Changes to a minibinder against a polymerase beta nucleotidyltransferase domain

Target, a polymerase beta nucleotidyltransferase domain-containing protein from Eubacteriales, possibly a single domain of it: MVYTLNQIQSMTIPVFKANGIVKAIIFGSYAKGIATEDSDIDICIDSQGKLKGLDFIGLSEDIRKKLQKEVDLIDITHIDNNSKVEQEIKNTGVIIYEV

Starting binder, 74 residues: MSEEERRLLRRLLRFASFARNRREVRKAIEQFIAAIAEDYGGEYDEEFADELHRRAMEYWEESGDFRDALRELQ

This is the structural model for those sequences.
């Protein structure tokens, strides 16, 4: 199954709120509109440094359970400057949650 | 293996359970181990982290998923 961005947004907002997330951005194949049934859902989040270590793993688990799909979650603080990931988010990222 | 180590292994296998192939399993393991290292700082047990990696890959190679392993570890 290939979710729409609106479906992902509506399903994940309660999880982001419960975990104090202030911003979430979809990137990768879903953001570009080329996702297939085998595509991961790539999401960048900003927790204002509140989710680290196993707490961050817990957020990933909650989102995967909600969507029943592989999710590649990355904290905004772990994105290297001038990386391909940073440029992809900047160029094609779609904000799905923002406080 | 201690009760805490058993709990961490179960949690790793659950975290990796959405993986569809060896590459995704390996990525999930590396992410989980990095998370342990972040929580513990410089005090985490590298030998235990290596054991988690080894056991998770062995479970994956036996059956291509973690269902039997998770039942055994309960």
């Amino acid at each position: 199954m290939v979710y729409t961005l609106n479906q992902i947004q509506s399903m994940t907002i309660p999880v982001f709120k419960a975990n104090g997330i202030v911003k979430a951005i979809i990137f990768g194949s879903y953001a570009k509109g080329i996702a297939t049934e085998d595509s991961d859902i790539d999401i960048c989040i900003d927790s204002q440094g509140k989710l680290k270590g196993l707490d961050f793993i817990g957020l990933s688990e909650d989102i995967r359970k909600k969507l029943q799909k592989e999710v590649d979650l990355i904290d905004i603080t772990h994105i290297d400057n001038n990386s391909k990931v940073e440029q992809e988010i900047k160029n094609t990222g779609v904000i799905i949650y923002e406080v | 293996m201690s009760e805490e180590e058993r709990r961490l292994l179960r949690r790793l296998l659950r975290f990796a359970s959405f993986a569809r192939n060896r590459r995704e399993v390996r990525k999930a393991i590396e992410q989980f181990i990095a998370a342990i290292a972040e929580d513990y700082g410089g005090e985490y047990d590298e030998e235990f982290a290596d054991e988690l990696h080894r056991r998770a890959m062995e479970y994956w190679e036996e059956s291509g998923d973690f269902r039997d392993a998770l039942r055994e570890l309960q």

The site ran along a helical stretch of the target from L54 to K65, with hydrophobic L54 and I57 toward one end and charged E61 and R64 further along. Around it lay loop residues K52, G53, Q68 and K69, and an acidic group made of E37, D38, D40, E70 and the strand residue D72. The binder met this surface with its first two helices and the loop between them. All structures and binding outcomes here were computed from modelled interfaces, and none was measured.

Variant 1. The change was E24R, in the binder's second helix, where the glutamate had sat close to the like charges of target D40 and E70. The complex was predicted to form more readily than with the starting binder, and E24R was carried forward. R24 made salt bridges with both acids and hydrogen-bonded to the backbone of target D38, while binder R20 lost its bonds to that loop. Turning repulsion into attraction probably outweighed the loss.

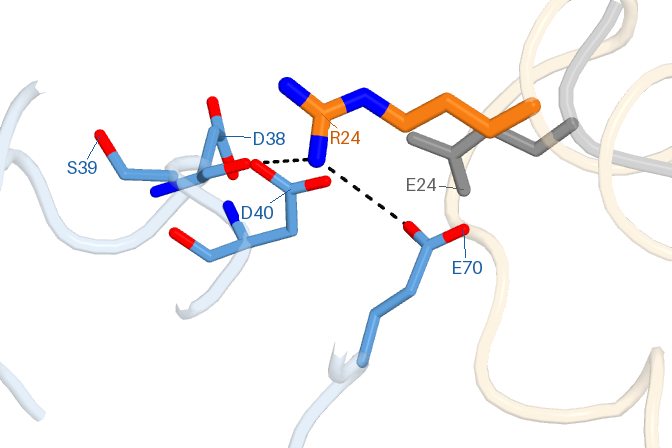
E24R beside target D38, S39, D40 and E70, with the old side chain in gray, the new one in orange and target residues in blue. Only one of the repeated predictions is pictured each time, with dashes for its possible hydrogen bonds; the text goes by what most predictions agree on, which may be fewer bonds.

Variant 2. A28D replaced a second-helix alanine that had made no lasting contact with the target. Binding was expected to be stronger than for the best design so far, and the change was kept. D28 formed a salt bridge with target R64, and binder Q31 came to rest against target I57. The new charge pair seemed to be worth more than the cost of placing an acid near target E70.

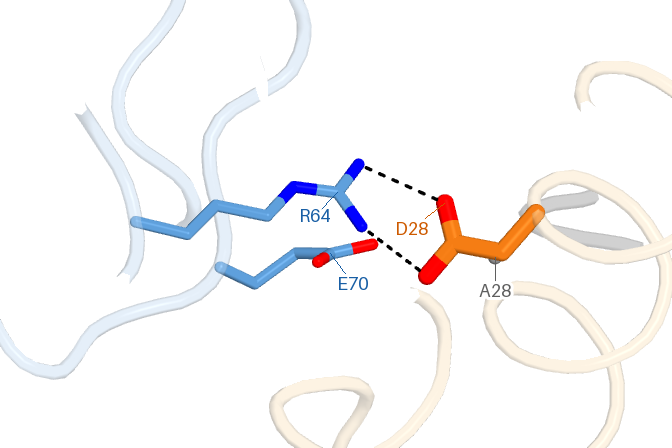
A28D with target R64 and E70.

Variant 3. S17R lengthened a first-helix residue that had not engaged the target. The computed verdict for binding was essentially no change, so S17 stayed. R17 only grazed target K65, a like charge. Binder F18 gained contact with K65, but binder R11 lost its salt bridge to target E61, and these shifts may have offset each other.

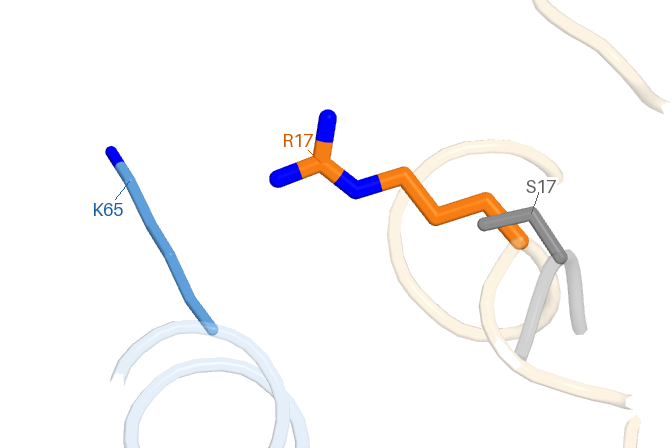
S17R with target K65.

Variant 4. W60F altered the binder's third helix, where the tryptophan had no regular target partner. This left predicted affinity about the same, and the change was not adopted here. F60 also stayed clear of the target, which probably explained the indifference. Small gains elsewhere, such as binder F15 meeting target E61, brought no evident benefit.

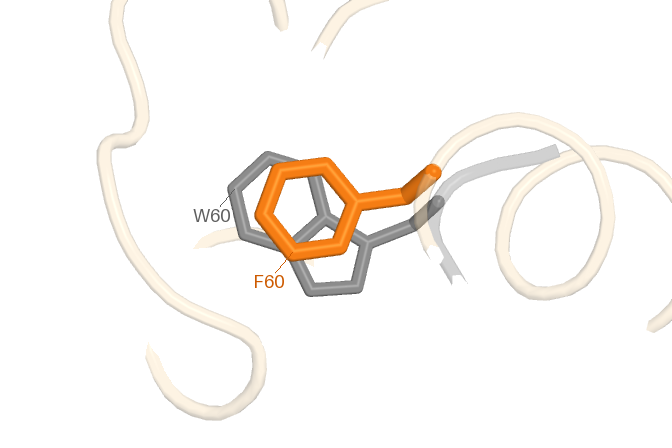
W60F, with no target residue near enough to be drawn.

Variant 5. F15H, F18M, R24P and F32M were made together. Binder F15 had lain against target I57, S60 and R64, with a backbone hydrogen bond to R64, and F18 against R64 and Q68 through E70. In this model, binder R24 had paired with target D40 and D72, and F32 had covered L54 and I57. Predicted binding was far lower, and the set was dropped. The binder could no longer be placed reliably. Loss of aromatic packing, loss of the positive charge and a proline within a helix were all plausible causes, but they could not be separated.

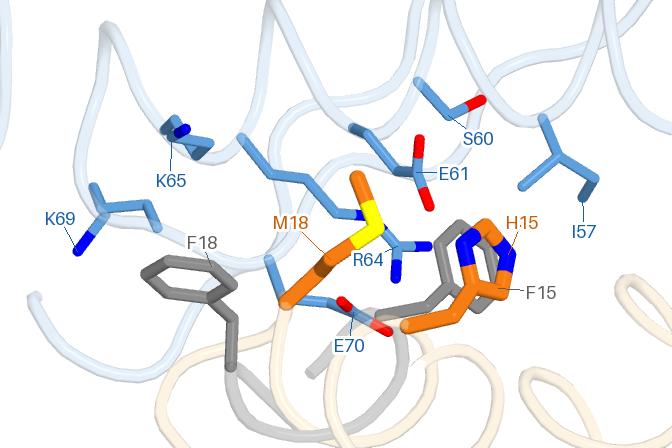
F18M and F15H, with the variant laid onto the earlier design's pose, near target I57, S60, E61, R64, K65, K69 and E70.

Variant 6. This combined R11F, Q31L, E43K and W60F. R11, in the binder's first helix, had hydrogen-bonded to the backbone of target L54 and formed a salt bridge with E61. Binder Q31 had rested on target I57, while E43 and W60 had no consistent partners. Following these changes, the complex was predicted to be more stable, and all four were carried forward. F11 settled against target L54, I57 and G58, and binder R14 took over the salt bridge to E61. L31 only brushed I57, and K43 and F60 stayed out of contact. An aromatic ring on the hydrophobic patch was an appealing explanation, but R11F was never tested alone.

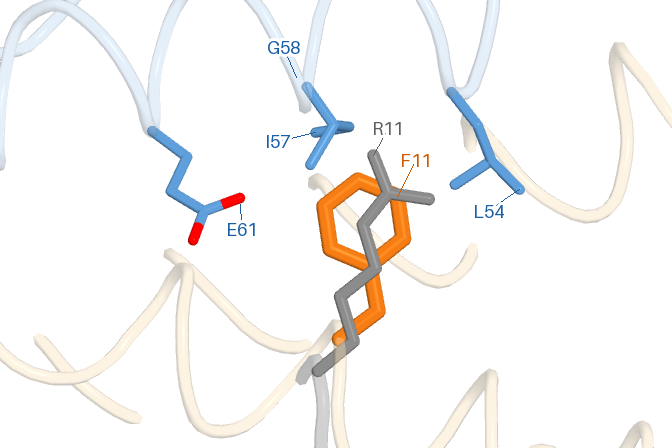
R11F with target L54, I57, G58 and E61.

Variant 7. F32Y added a hydroxyl to the second-helix ring that covered target L54 and I57. The modelled complex formed far less readily than with the best design so far, and F32 was retained. No dependable binding arrangement emerged. The ring probably occupied a snug, nonpolar space, where a hydroxyl would be crowded or buried without a hydrogen-bond partner.

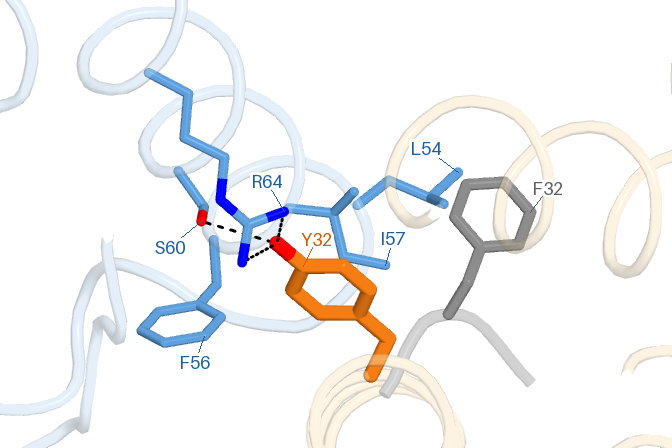
F32Y with target L54, F56, I57, S60 and R64.

Variant 8. R24Y replaced the arginine that, in the best design so far, formed a salt bridge with target D40. Binding was expected to be much weaker, and the change was discarded. The binder's position on the target became uncertain. Tyrosine offered no positive charge to the acidic cluster, and its rigid ring may have fitted poorly where a flexible side chain had been.

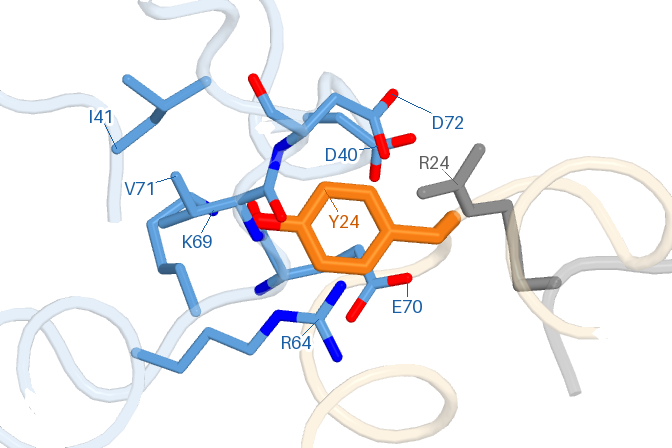
R24Y, laid onto the earlier design's pose, near target D40, R64, E70 and D72.

Variant 9. R20K, D28S, D45S and H53R were introduced together. R20, in the binder's loop, had hydrogen-bonded to the backbone of target E37 and paired with target D38. Binder D28 had bridged to target R64 while lying near E70, and binder D45 and H53 had not engaged the target. The computed verdict was impaired binding, so none was kept. K20 still held the acidic loop, through the backbone of D38 and a salt bridge with D40, and S45 and R53 found no partners. S28 made only glancing contact with R64 and E70. The lost salt bridge to R64 was the likeliest cause, in keeping with variant 2, though this combination could not establish it.

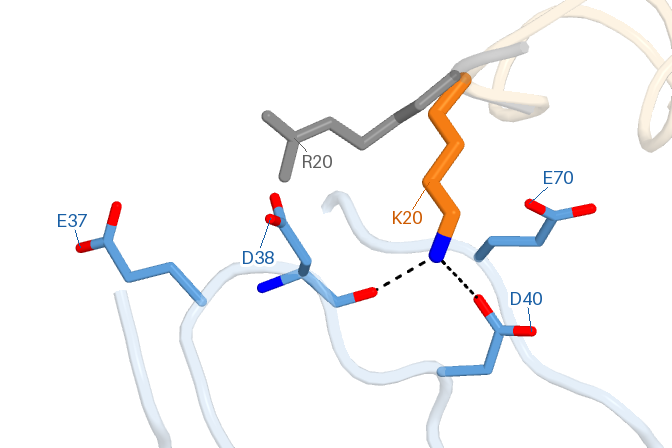
R20K with target E37, D38, D40 and E70.

Variant 10. F18Y added a hydroxyl to the binder loop residue lying across target R64, K65, Q68 and K69. It kept predicted affinity roughly unchanged, and F18 stayed. Y18 preserved those contacts and added a hydrogen bond to Q68. Unlike position 32, this position had polar surroundings that could apparently accommodate a hydroxyl, though the new bond may have done little more than replace one to water.

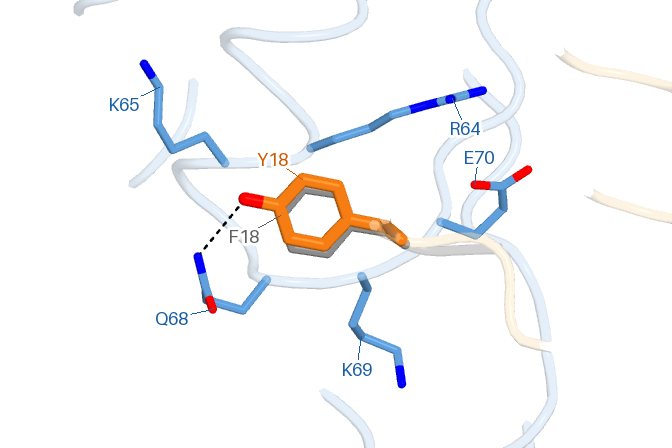
F18Y with target R64, K65, Q68, K69 and E70.

Variant 11. F18D put a short acid in place of the same ring, which had rested on target R64, K65, Q68 and K69. Modelled binding was far lower, and the change was set aside. No trustworthy placement was found, despite the positive charges nearby. Together with variant 10, this suggested that the long target side chains offered a surface for a broad ring, and that an opposite charge could not substitute for that packing.

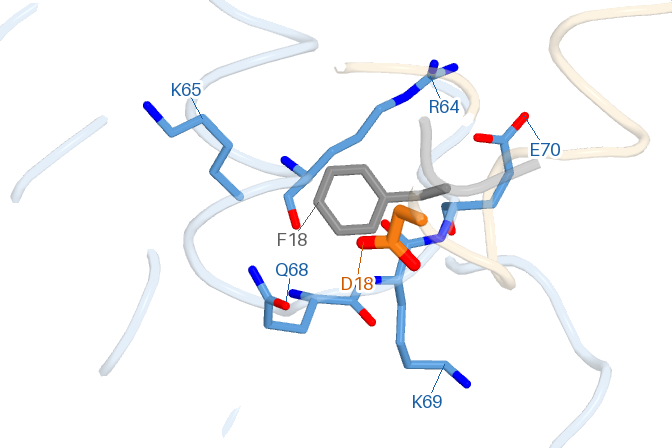
F18D, laid onto the earlier design's pose, near target R64, K65, Q68, K69 and E70.

Variant 12. Y40F removed the hydroxyl from a second-helix residue that had only skimmed target L54. Afterwards the complex was predicted to be about equally stable, so Y40 remained. F40 sat more fully against L54, but this contact was perhaps too peripheral to matter.

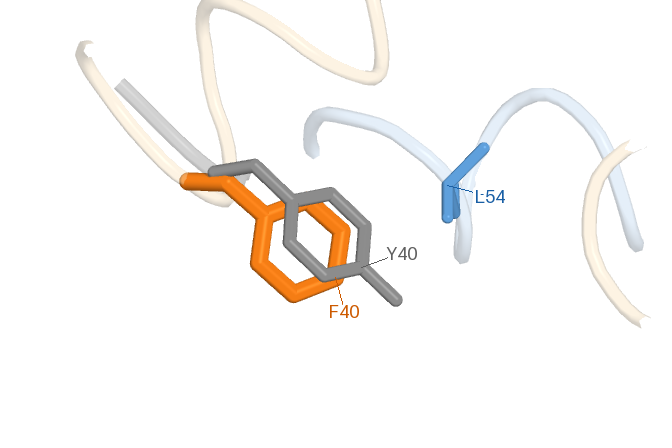
Y40F with target L54.

Variant 13. The changes were F11H, F18L, R20I and E38L. Binder F11 had covered target L54, I57 and G58, F18 had lain across R64, K65, Q68 and K69, and R20 had held E37 and D38. Binder E38 had leaned on target K52 and G53 and hydrogen-bonded to the G53 backbone. The complex was predicted to form much less readily, and the set was not kept. The binder shifted, leaving H11, L18 and I20 without lasting contacts and L38 just reaching G53. Binder R14 lost its salt bridge to target E61, and F15 its backbone bond to R64. Weakening several anchors at once probably let the binder slip, but no single change could be blamed.

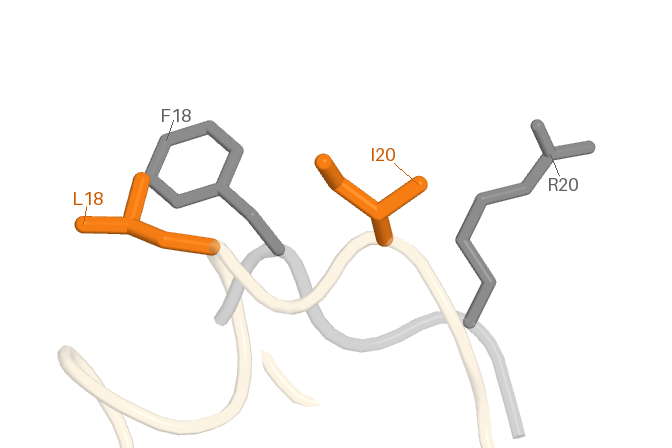
F18L and R20I, with the old binder laid onto the new pose and no target residue near enough to be drawn.

Variant 14. E38D shortened the second-helix acid that had touched target K52 and bonded to the backbone of G53. Binding was expected to be on par with the best design so far, which kept E38. The aspartate scarcely reached G53 and lost the hydrogen bond, while binder R20 gained bonds to target D38 and D40. Either the lost contacts were minor or the gains made up for them.

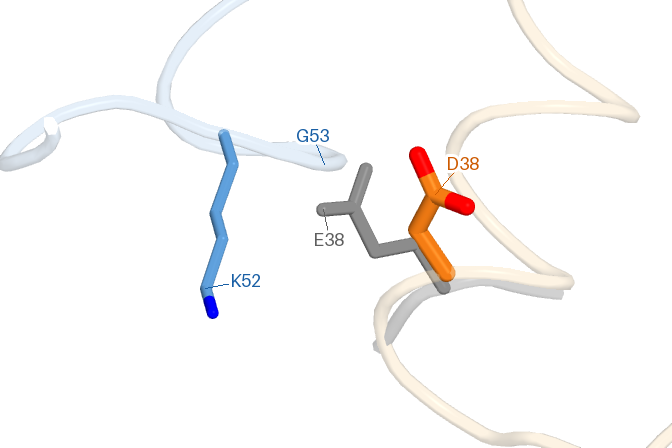
Binder change E38D with target K52 and G53.

Variant 15. R24K exchanged the binder arginine paired with target D40 for a lysine. The predicted verdict was no appreciable change in binding, and R24 stayed. K24 kept the salt bridge, and binder R20 gained a hydrogen bond to the backbone of target D38. Set beside glutamate and tyrosine at this position, the result suggested that a flexible, positive side chain mattered more than arginine itself.

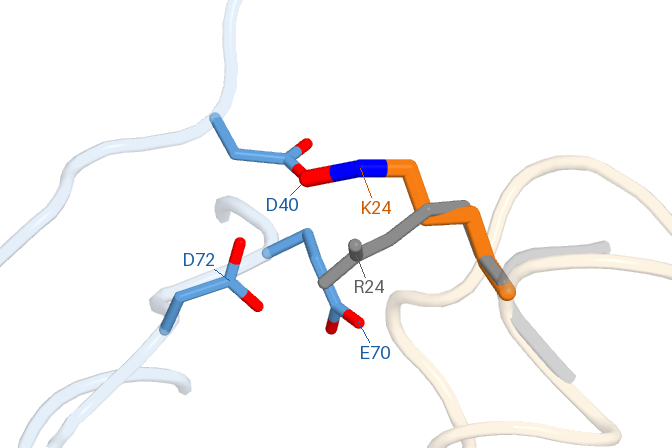
R24K with target D40, E70 and D72.

Variant 16. F32E put an acid in place of the binder ring covering target L54 and I57. This sharply lowered predicted affinity, and F32 was again retained. The model gave no credible binding position. As with tyrosine, a polar group appeared unwelcome on this hydrophobic patch, and glutamate also gave up the ring's packing.

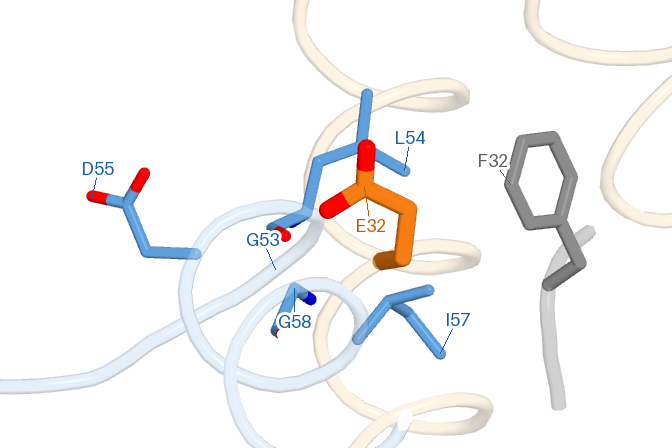
F32E, laid onto the earlier design's pose, near target G53, L54, D55, I57 and G58.

The best design overall was variant 6, carrying R11F, E24R, A28D, Q31L, E43K and W60F. It was predicted to bind far better than the starting binder, with a confidently modelled interface.

Final binder: MSEEERRLLRFLLRFASFARNRRRVRKDIELFIAAIAEDYGGKYDEEFADELHRRAMEYFEESGDFRDALRELQ

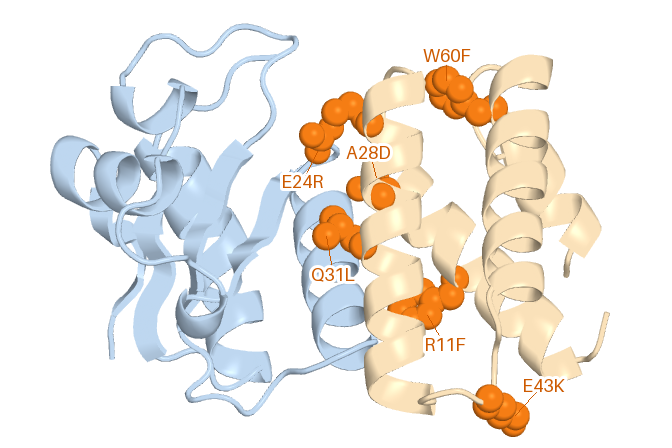
The whole final complex, with the target in pale blue, the binder in pale orange and side chains that differ from the start as orange spheres.

For this target, the predictions favored a nonpolar cover over L54 and I57, supplied by binder F11, F15, F32 and A35. The evidence was firmest for phenylalanine at 32, since positions 11 and 15 were changed only in combinations. They also favored an aromatic ring at binder position 18, phenylalanine or tyrosine, across target R64, K65, Q68 and K69.

Around that core they favored matched charges: arginine or lysine at binder position 24 facing target D40, and aspartate at 28 facing R64. Binder R14, R20 and K27 paired with target E61, D38 and D72 respectively, and binder D39 bonded to the L54 backbone, though none was tested alone. The substitutions tried singly at binder positions 17, 38, 40 and 60 made little difference. The models argued against a hydroxyl or an acid at 32, a short acid at 18, and an acid or tyrosine at 24.